# Mutating a minibinder against an RNA 2',3'-cyclic phosphodiesterase

The target is the RNA 2',3'-cyclic phosphodiesterase of an Acidobacteriota bacterium.

Target sequence: MKRIFAAIDISEAARQAVSAYVEILHAEFQSVRVGWEKPEKLHLTLKFFGDVDERQLENLTEAIEQTARQNLNLNLQIAEAGVFPSPARARILWLGLQEETGNLQKLNENLETECARFGFAREERNFKAHLTIARLREPQKSKELIRKHLQNDFAPLEFQATEIVIYQSELLPKGSIYKSVSRHKLK

Starting binder sequence: RVREYRRLVRRYARDPALFRYYMRLFIREFYGNLDGGNRDLVYDLEQEVDDDMDLSDAESLLDDV

The two are predicted to dock like this:
Amino acid sequence: MKRIFAAIDISEAARQAVSAYVEILHAEFQSVRVGWEKPEKLHLTLKFFGDVDERQLENLTEAIEQTARQNLNLNLQIAEAGVFPSPARARILWLGLQEETGNLQKLNENLETECARFGFAREERNFKAHLTIARLREPQKSKELIRKHLQNDFAPLEFQATEIVIYQSELLPKGSIYKSVSRHKLK
Amino acid sequence: RVREYRRLVRRYARDPALFRYYMRLFIREFYGNLDGGNRDLVYDLEQEVDDDMDLSDAESLLDDV
Repeated sequence: MKRIFAAIDISEAARQAVSAYVEILHAEFQSVRVGWEKPEKLHLTLKFFGDVDERQLENLTEAIEQTARQNLNLNLQIAEAGVFPSPARARILWLGLQEETGNLQKLNENLETECARFGFAREERNFKAHLTIARLREPQKSKELIRKHLQNDFAPLEFQATEIVIYQSELLPKGSIYKSVSRHKLK
Repeated sequence: RVREYRRLVRRYARDPALFRYYMRLFIREFYGNLDGGNRDLVYDLEQEVDDDMDLSDAESLLDDV
């Protein structure tokens, strides 16, 4: 069994900009325990498949290939500072991804349709495109960090998405790493 | 049933496989049913479990519910 997800990579410039923003927050809030996301792990998750066997991996790979062939390259903007589930109960800090044409939403809907044809359950909840940058371990002590993040000081940055990547999350003694399994070009 | 999850994660604090198993079950049960369509909250919390969650992190999540 492998833990599998489908994602969109960010550009190297975006990775550097987000990492610099994270370093600013980390430096100011060193006294709070936070699971800061590593630069190499920054990504936009499209769908999490969980634990899959080899046959399921073959099926989801075909579903992702069909999705990629039906959807255009995307122009994405990193702009919005946010949290999940809410500011009062924040556990996740994120930066939002905006896409003005509606093509990212269409890609998400098509992905769910193609995956359902191969037996993967539809996600019924709203798709909120985002980059996770931190997972709060001490939310009661994180109120000032949350307030600072929500000031929305990240300067907007655009990048182009040209492929969907299937990643395996592999658990190692020092934490998980993401290993690309296959890459699927958008139109 | 938060008390039972708290007992189990404490019992298996030195068994990474069982600790992660019970923490994933807890997250799916108590964060998977939140209103407002936070589809990725469960995924993000499960990745924290996979990465390096320790007992005090688990206790913090258990305390929220």

All structures and binding effects here are computed predictions, not laboratory measurements.

Trial 1. The mutation is E to F at position 48, in binder helix 3, where the glutamate lies against target R135 and R137 and forms a salt bridge with the latter. In silico, affinity improves over the starting design. F48 gives up the bridge but still touches both arginines, whose flat, charged ends and long stems probably suit an aromatic ring. This variant becomes the incumbent, the best design so far.

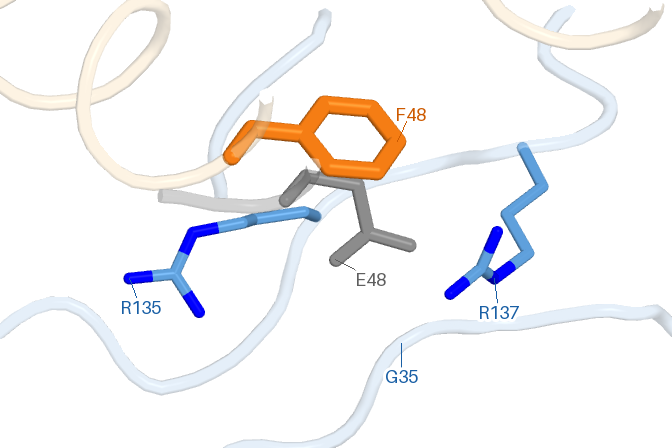
E to F at position 48 near target R135 and R137, with the old side chain gray, the new one orange and target residues blue. The close-ups each come from a single predicted structure, whose polar contacts are dashed; the text counts only contacts that most of the models share.

Trial 2. Next is D to R at position 44, also in helix 3. The aspartate touches target I92 and hydrogen-bonds to target H130 and T132. The predicted result is a large setback. The variant cannot be placed on the target reliably, so its contacts are unknown. A long, positive side chain plausibly fits poorly where a short hydrogen-bond acceptor sat.

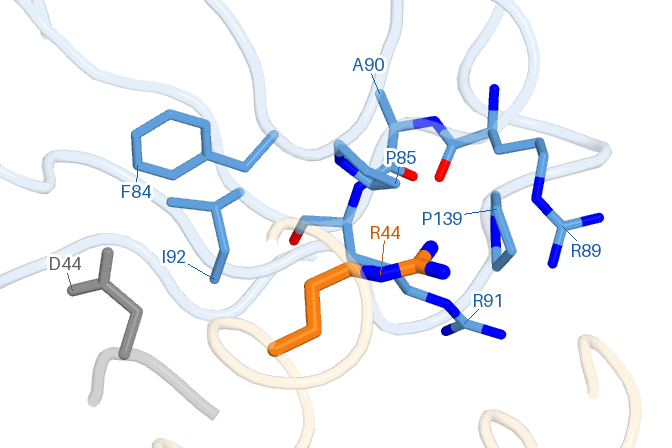
D to R at position 44, overlaid on the earlier pose, near target F84, R91 and I92.

Trial 3. The ring resting on target R135 and R137 is replaced: F to L at position 48. With leucine in place, predicted binding stays level. L48 reaches the same arginines, which suggests that nonpolar contact matters here more than aromaticity. The incumbent keeps F48.

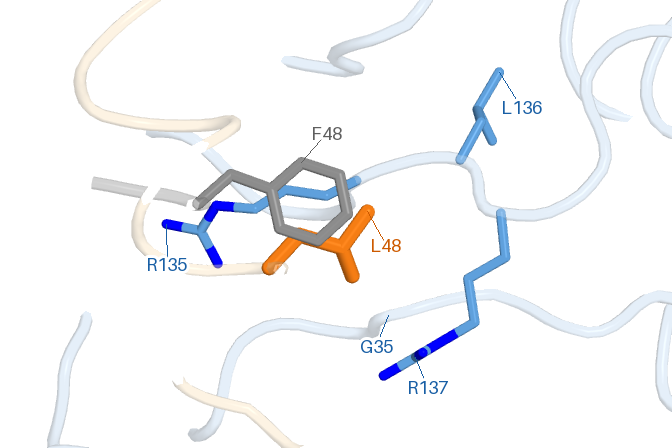
F to L at position 48, beside target R135 and R137.

Trial 4. The mutation is L to W at position 41, where the helix 3 leucine meets target F84 and P85. When tryptophan is introduced, modelled binding weakens. W41 extends to target R91 and I92 as well, but binder D64 loses its backbone hydrogen bond to target R89. The double ring may be too bulky to settle without disturbing its neighbors.

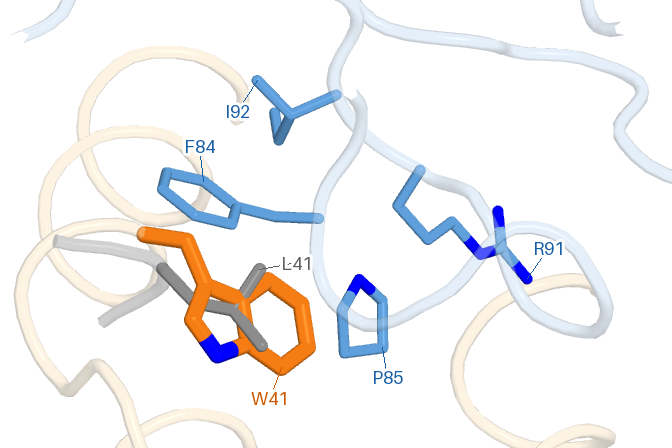
L to W at position 41, among target F84, P85, R91 and I92.

Trial 5. In the loop after helix 3, an aspartate pairs with target R33, and the mutation is D to P at position 54. Computed affinity declines relative to the incumbent. P54 makes no lasting contact with the target. The lost salt bridge is a likely cause, though proline may also constrain the loop.

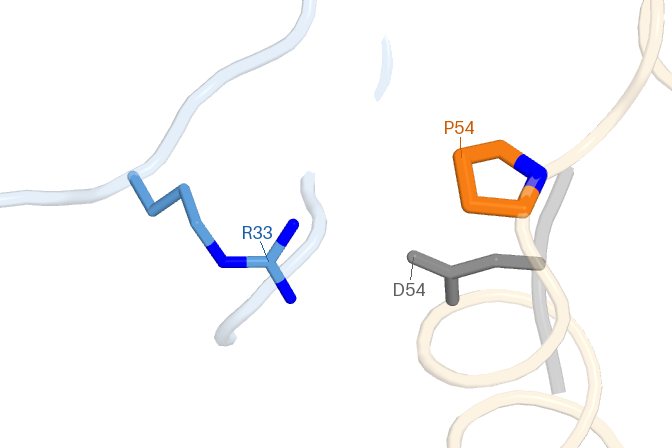
D to P at position 54, with target R33.

Trial 6. This trial makes D to M at position 64, in helix 4. The aspartate has a salt bridge to target R91 and a backbone hydrogen bond to target R89. The prediction is an improvement. M64 keeps the hydrogen bond and lays its flexible, nonpolar side chain against R89, which apparently outweighs the lost bridge. Binder Q47 also gains contacts with target T45 and F48. The incumbent now carries F48 and M64.

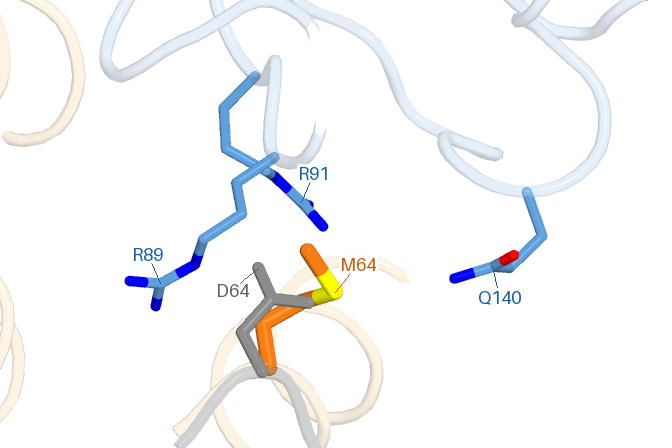
D to M at position 64, near target R89 and R91.

Trial 7. The mutation is R to S at position 39, in helix 3. The arginine hydrogen-bonds to target N108 and the backbone of target L46, and lies along target E123, R125, N126 and F127. With serine there, predicted binding falls sharply. S39 still touches E123 and R125 and bonds to the N126 backbone, but no longer reaches L46, N108 or F127. So small a side chain probably leaves the site underfilled.

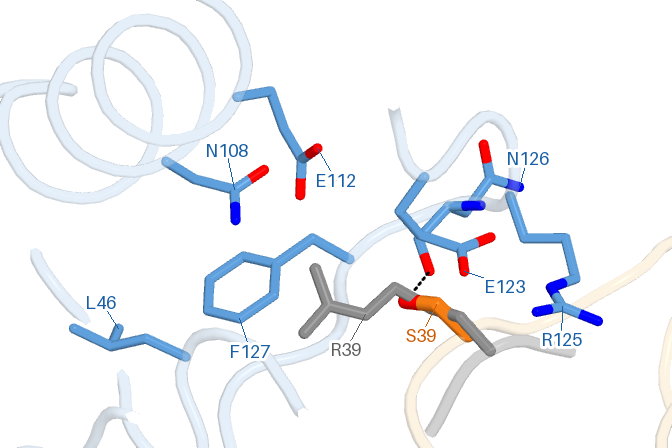
R to S at position 39, with target L46, N108, E123, R125 and N126.

Trial 8. A helix 3 side chain is shortened by one carbon: E to D at position 46. The glutamate pairs with target R3 and touches target F48. When this mutation enters the incumbent, binding is predicted to weaken. D46 keeps both partners, but binder R24 loses touch with target R3, and binder Q47 loses its hydrogen bond to target T45. Holding the bridge with a shorter arm may shift the surrounding interface.

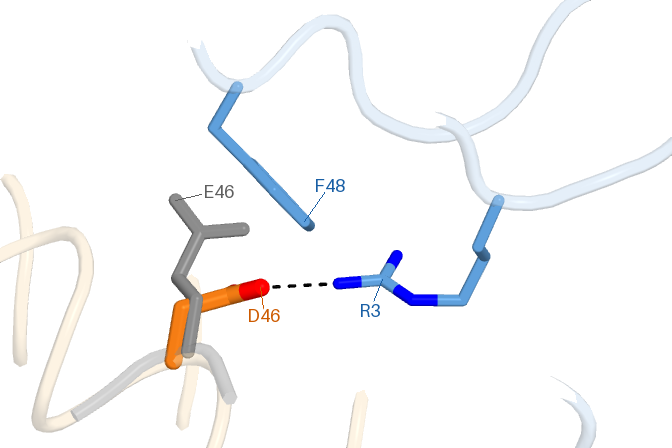
E to D at position 46, beside target R3 and F48.

Trial 9. Now comes R to I at position 39, replacing the arginine that bonds to target L46 and N108 and runs beside target E123 and R125. In silico, affinity is on par with the incumbent's. I39 keeps only the contacts with E123 and R125, so arginine's hydrogen bonds seem dispensable. Nonpolar bulk may compensate in a way serine cannot. R39 stays.

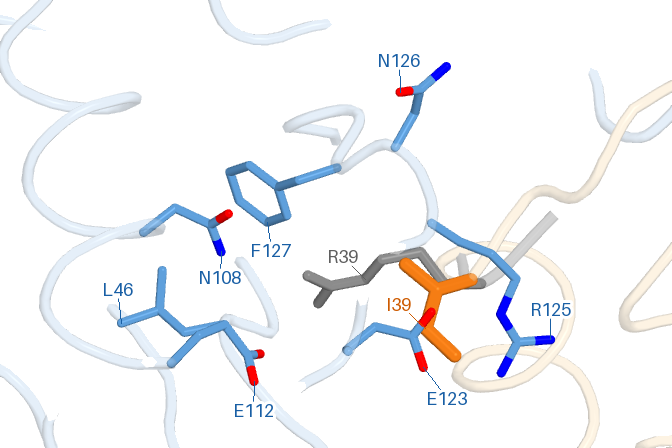
R to I at position 39, with target L46, N108, E123 and R125.

Trial 10. The mutation is D to L at position 50, a helix 3 aspartate salt-bridged to target R3. The computed outcome is a large setback. L50 touches R3 but cannot balance its charge. Binder R24 and R28, both near R3 in the incumbent, draw away from it, suggesting that the acid helps these positive groups sit together.

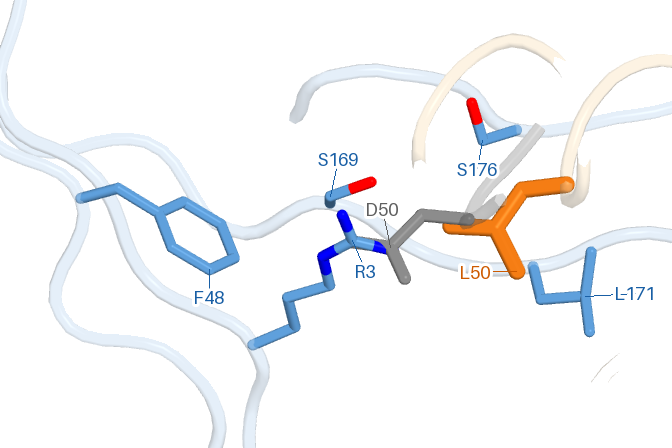
D to L at position 50, near target R3, F48 and L171.

Trial 11. Here the mutation is D to W at position 40, in helix 3. The aspartate sits among target F84, K128 and H130 and hydrogen-bonds to the K128 backbone. With tryptophan in place, modelled binding falls. W40 keeps F84 but trades K128 and H130 for target F127 and a bond to the target N126 backbone. Binder R39 also loses its bond to target L46, so the substitution probably unsettles its neighbor too.

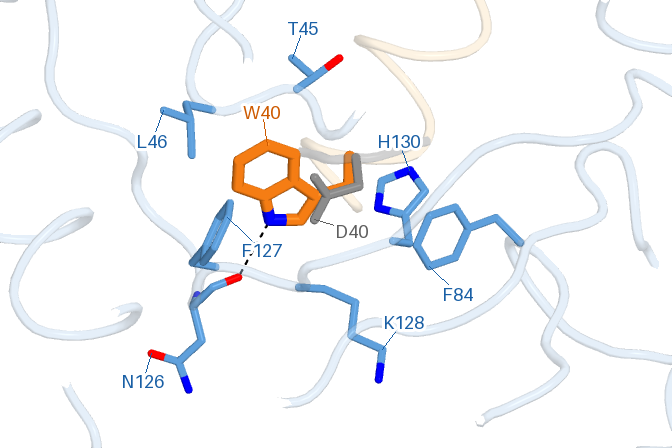
D to W at position 40, with target F84, N126, F127, K128 and H130.

Trial 12. A leucine in the loop before helix 3 touches target P85 and R89, and the mutation is L to Y at position 34. Introducing tyrosine leaves predicted binding essentially unchanged. Y34 has no persistent target partner, which implies that the leucine's contacts contribute little. The incumbent stands.

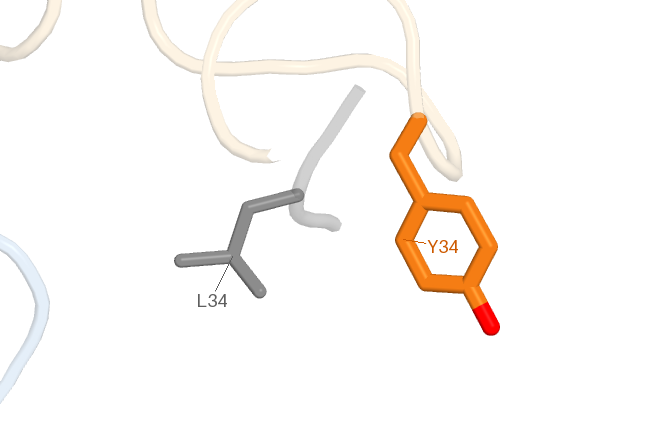
L to Y at position 34, with the old binder overlaid on the new pose and no target residue near enough to draw.

Trial 13. The mutation is D to I at position 40, replacing the aspartate that touches target F84 and H130 and bonds to the target K128 backbone. Computed affinity drops far below the incumbent's. I40 retains F84 and H130, but its side chain cannot hydrogen-bond. As with tryptophan, the K128 bond and the bond from binder R39 to target L46 both disappear, suggesting that a small polar residue organizes this corner.

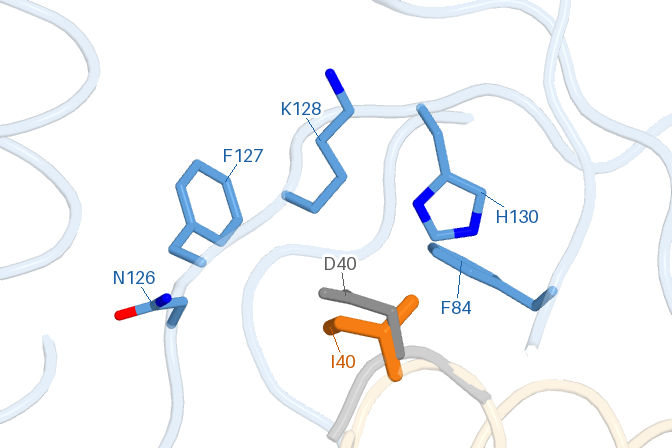
D to I at position 40, near target F84, K128 and H130.

Trial 14. In helix 2, an arginine lies against target R3 despite their like charges, and the mutation is R to H at position 24. The prediction is a setback. H24 touches R3 and hydrogen-bonds to it, but binder E46 loses its salt bridge to that same residue. Relieving the repulsion may be worth less than the bridge.

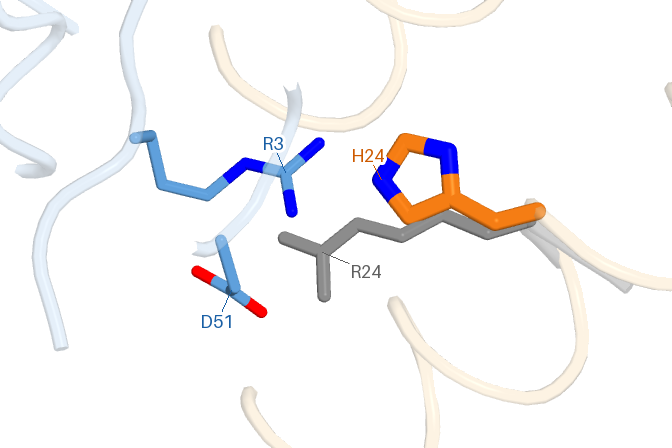
R to H at position 24, with target R3 and D51.

Trial 15. The mutation is L to F at position 41, the leucine against target F84 and P85. With phenylalanine in place, predicted binding rises. F41 adds target R91 and I92, while binder D51 gains a salt bridge to target R135. Tryptophan touched the same residues, so those contacts alone do not explain the difference; the smaller ring presumably fits more easily. F41 joins F48 and M64 in the incumbent.

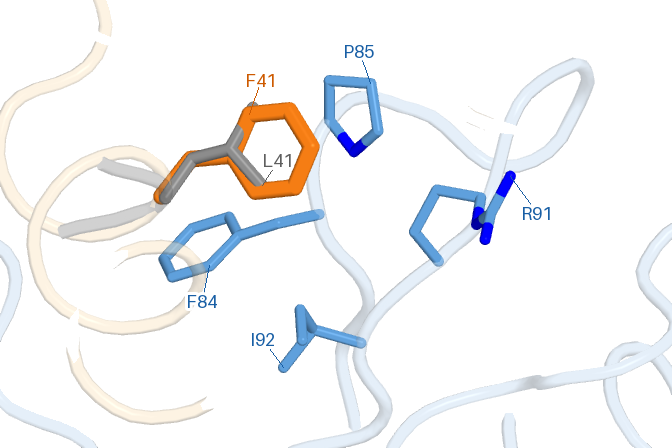
L to F at position 41, among target F84, P85, R91 and I92.

Trial 16. This trial makes R to A at position 39, removing the long side chain that reaches target L46, N108 and F127. When alanine is introduced, modelled binding weakens. A39 touches target E123 and R125 and forms a backbone hydrogen bond with target N126, much as serine did. Both small residues fare worse while isoleucine holds level, which points to a need for bulk.

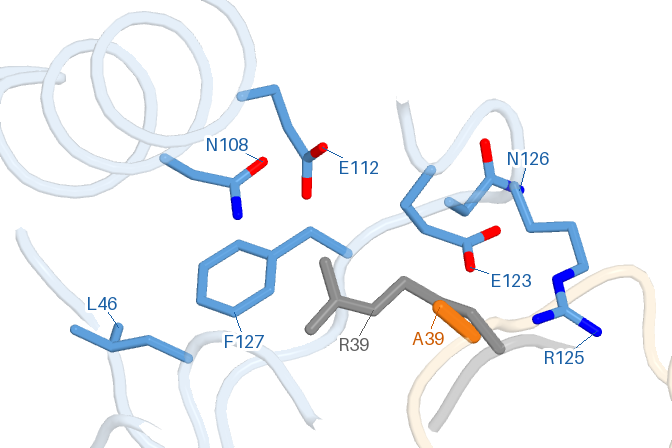
R to A at position 39, with target L46, N108, E123, R125 and N126.

Trial 17. The mutation is D to Y at position 57, where a helix 4 aspartate pairs with target R137. In silico, affinity declines steeply. Y57 spreads over target R135, L136 and R137, while binder R20 and R24, over in helix 2, lose contact with target L171 and R3. The ring may tilt the binder as well as costing this position its salt bridge.

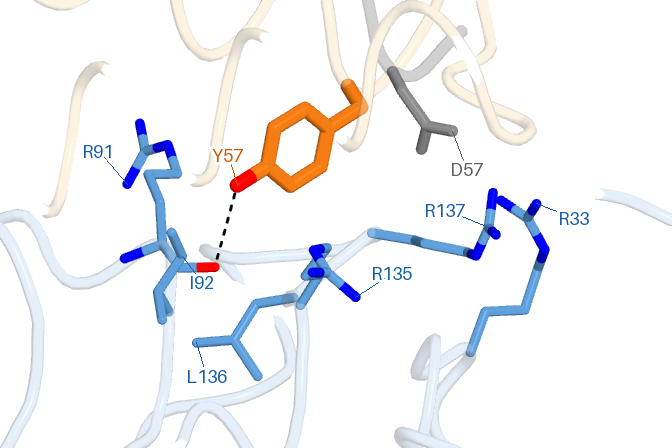
D to Y at position 57, near target R135, L136 and R137.

Trial 18. E to D at position 46 is tried with F41 now present, again replacing the glutamate that meets target R3 and F48. The predicted result is a large setback. D46 keeps both partners, yet the contacts of binder R24 with target R3 and binder Q47 with target T45 vanish again. Side-chain length appears to matter, though the contacts do not explain the greater penalty this time.

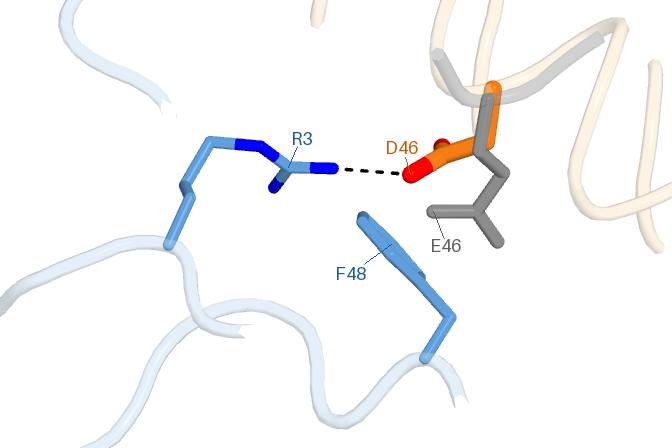
E to D at position 46, beside target R3 and F48.

The best design overall comes from trial 15 and carries L to F at position 41, E to F at position 48 and D to M at position 64. It is predicted to bind far better than the start, with a confidently modelled interface.

Final binder sequence: RVREYRRLVRRYARDPALFRYYMRLFIREFYGNLDGGNRDFVYDLEQFVDDDMDLSDAESLLDMV

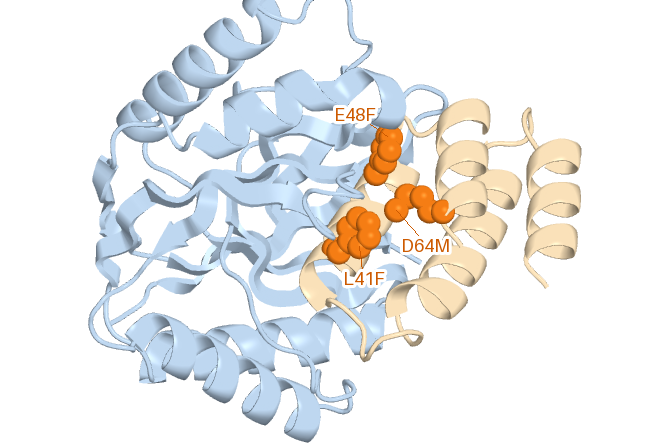
The final complex, with the target pale blue, the binder pale orange and the side chains that differ from the start as orange spheres.

The predictions favor an interface carried mainly by binder helix 3, with support from helix 4. They favor nonpolar side chains at three binder positions: phenylalanine at 41 against target F84, P85, R91 and I92; phenylalanine or leucine at 48 against target R135 and R137; and methionine at 64 against target R89 and R91. Binder position 39 prefers some bulk, either arginine or isoleucine, while 34 tolerates losing its contacts.

Elsewhere, the predictions favor keeping the binder's acids: D40 by target K128, D44 by target H130 and T132, E46 and D50 by target R3, D54 by target R33, and D57 by target R137. They argue against small residues at binder position 39, tryptophan at 41, arginine at 44, a shorter acid at 46 and histidine at 24. Trading an acid for a nonpolar or aromatic group helps in the models at 48 and 64 but hurts at 40, 50, 54 and 57, so each such swap needs judging in its own surroundings.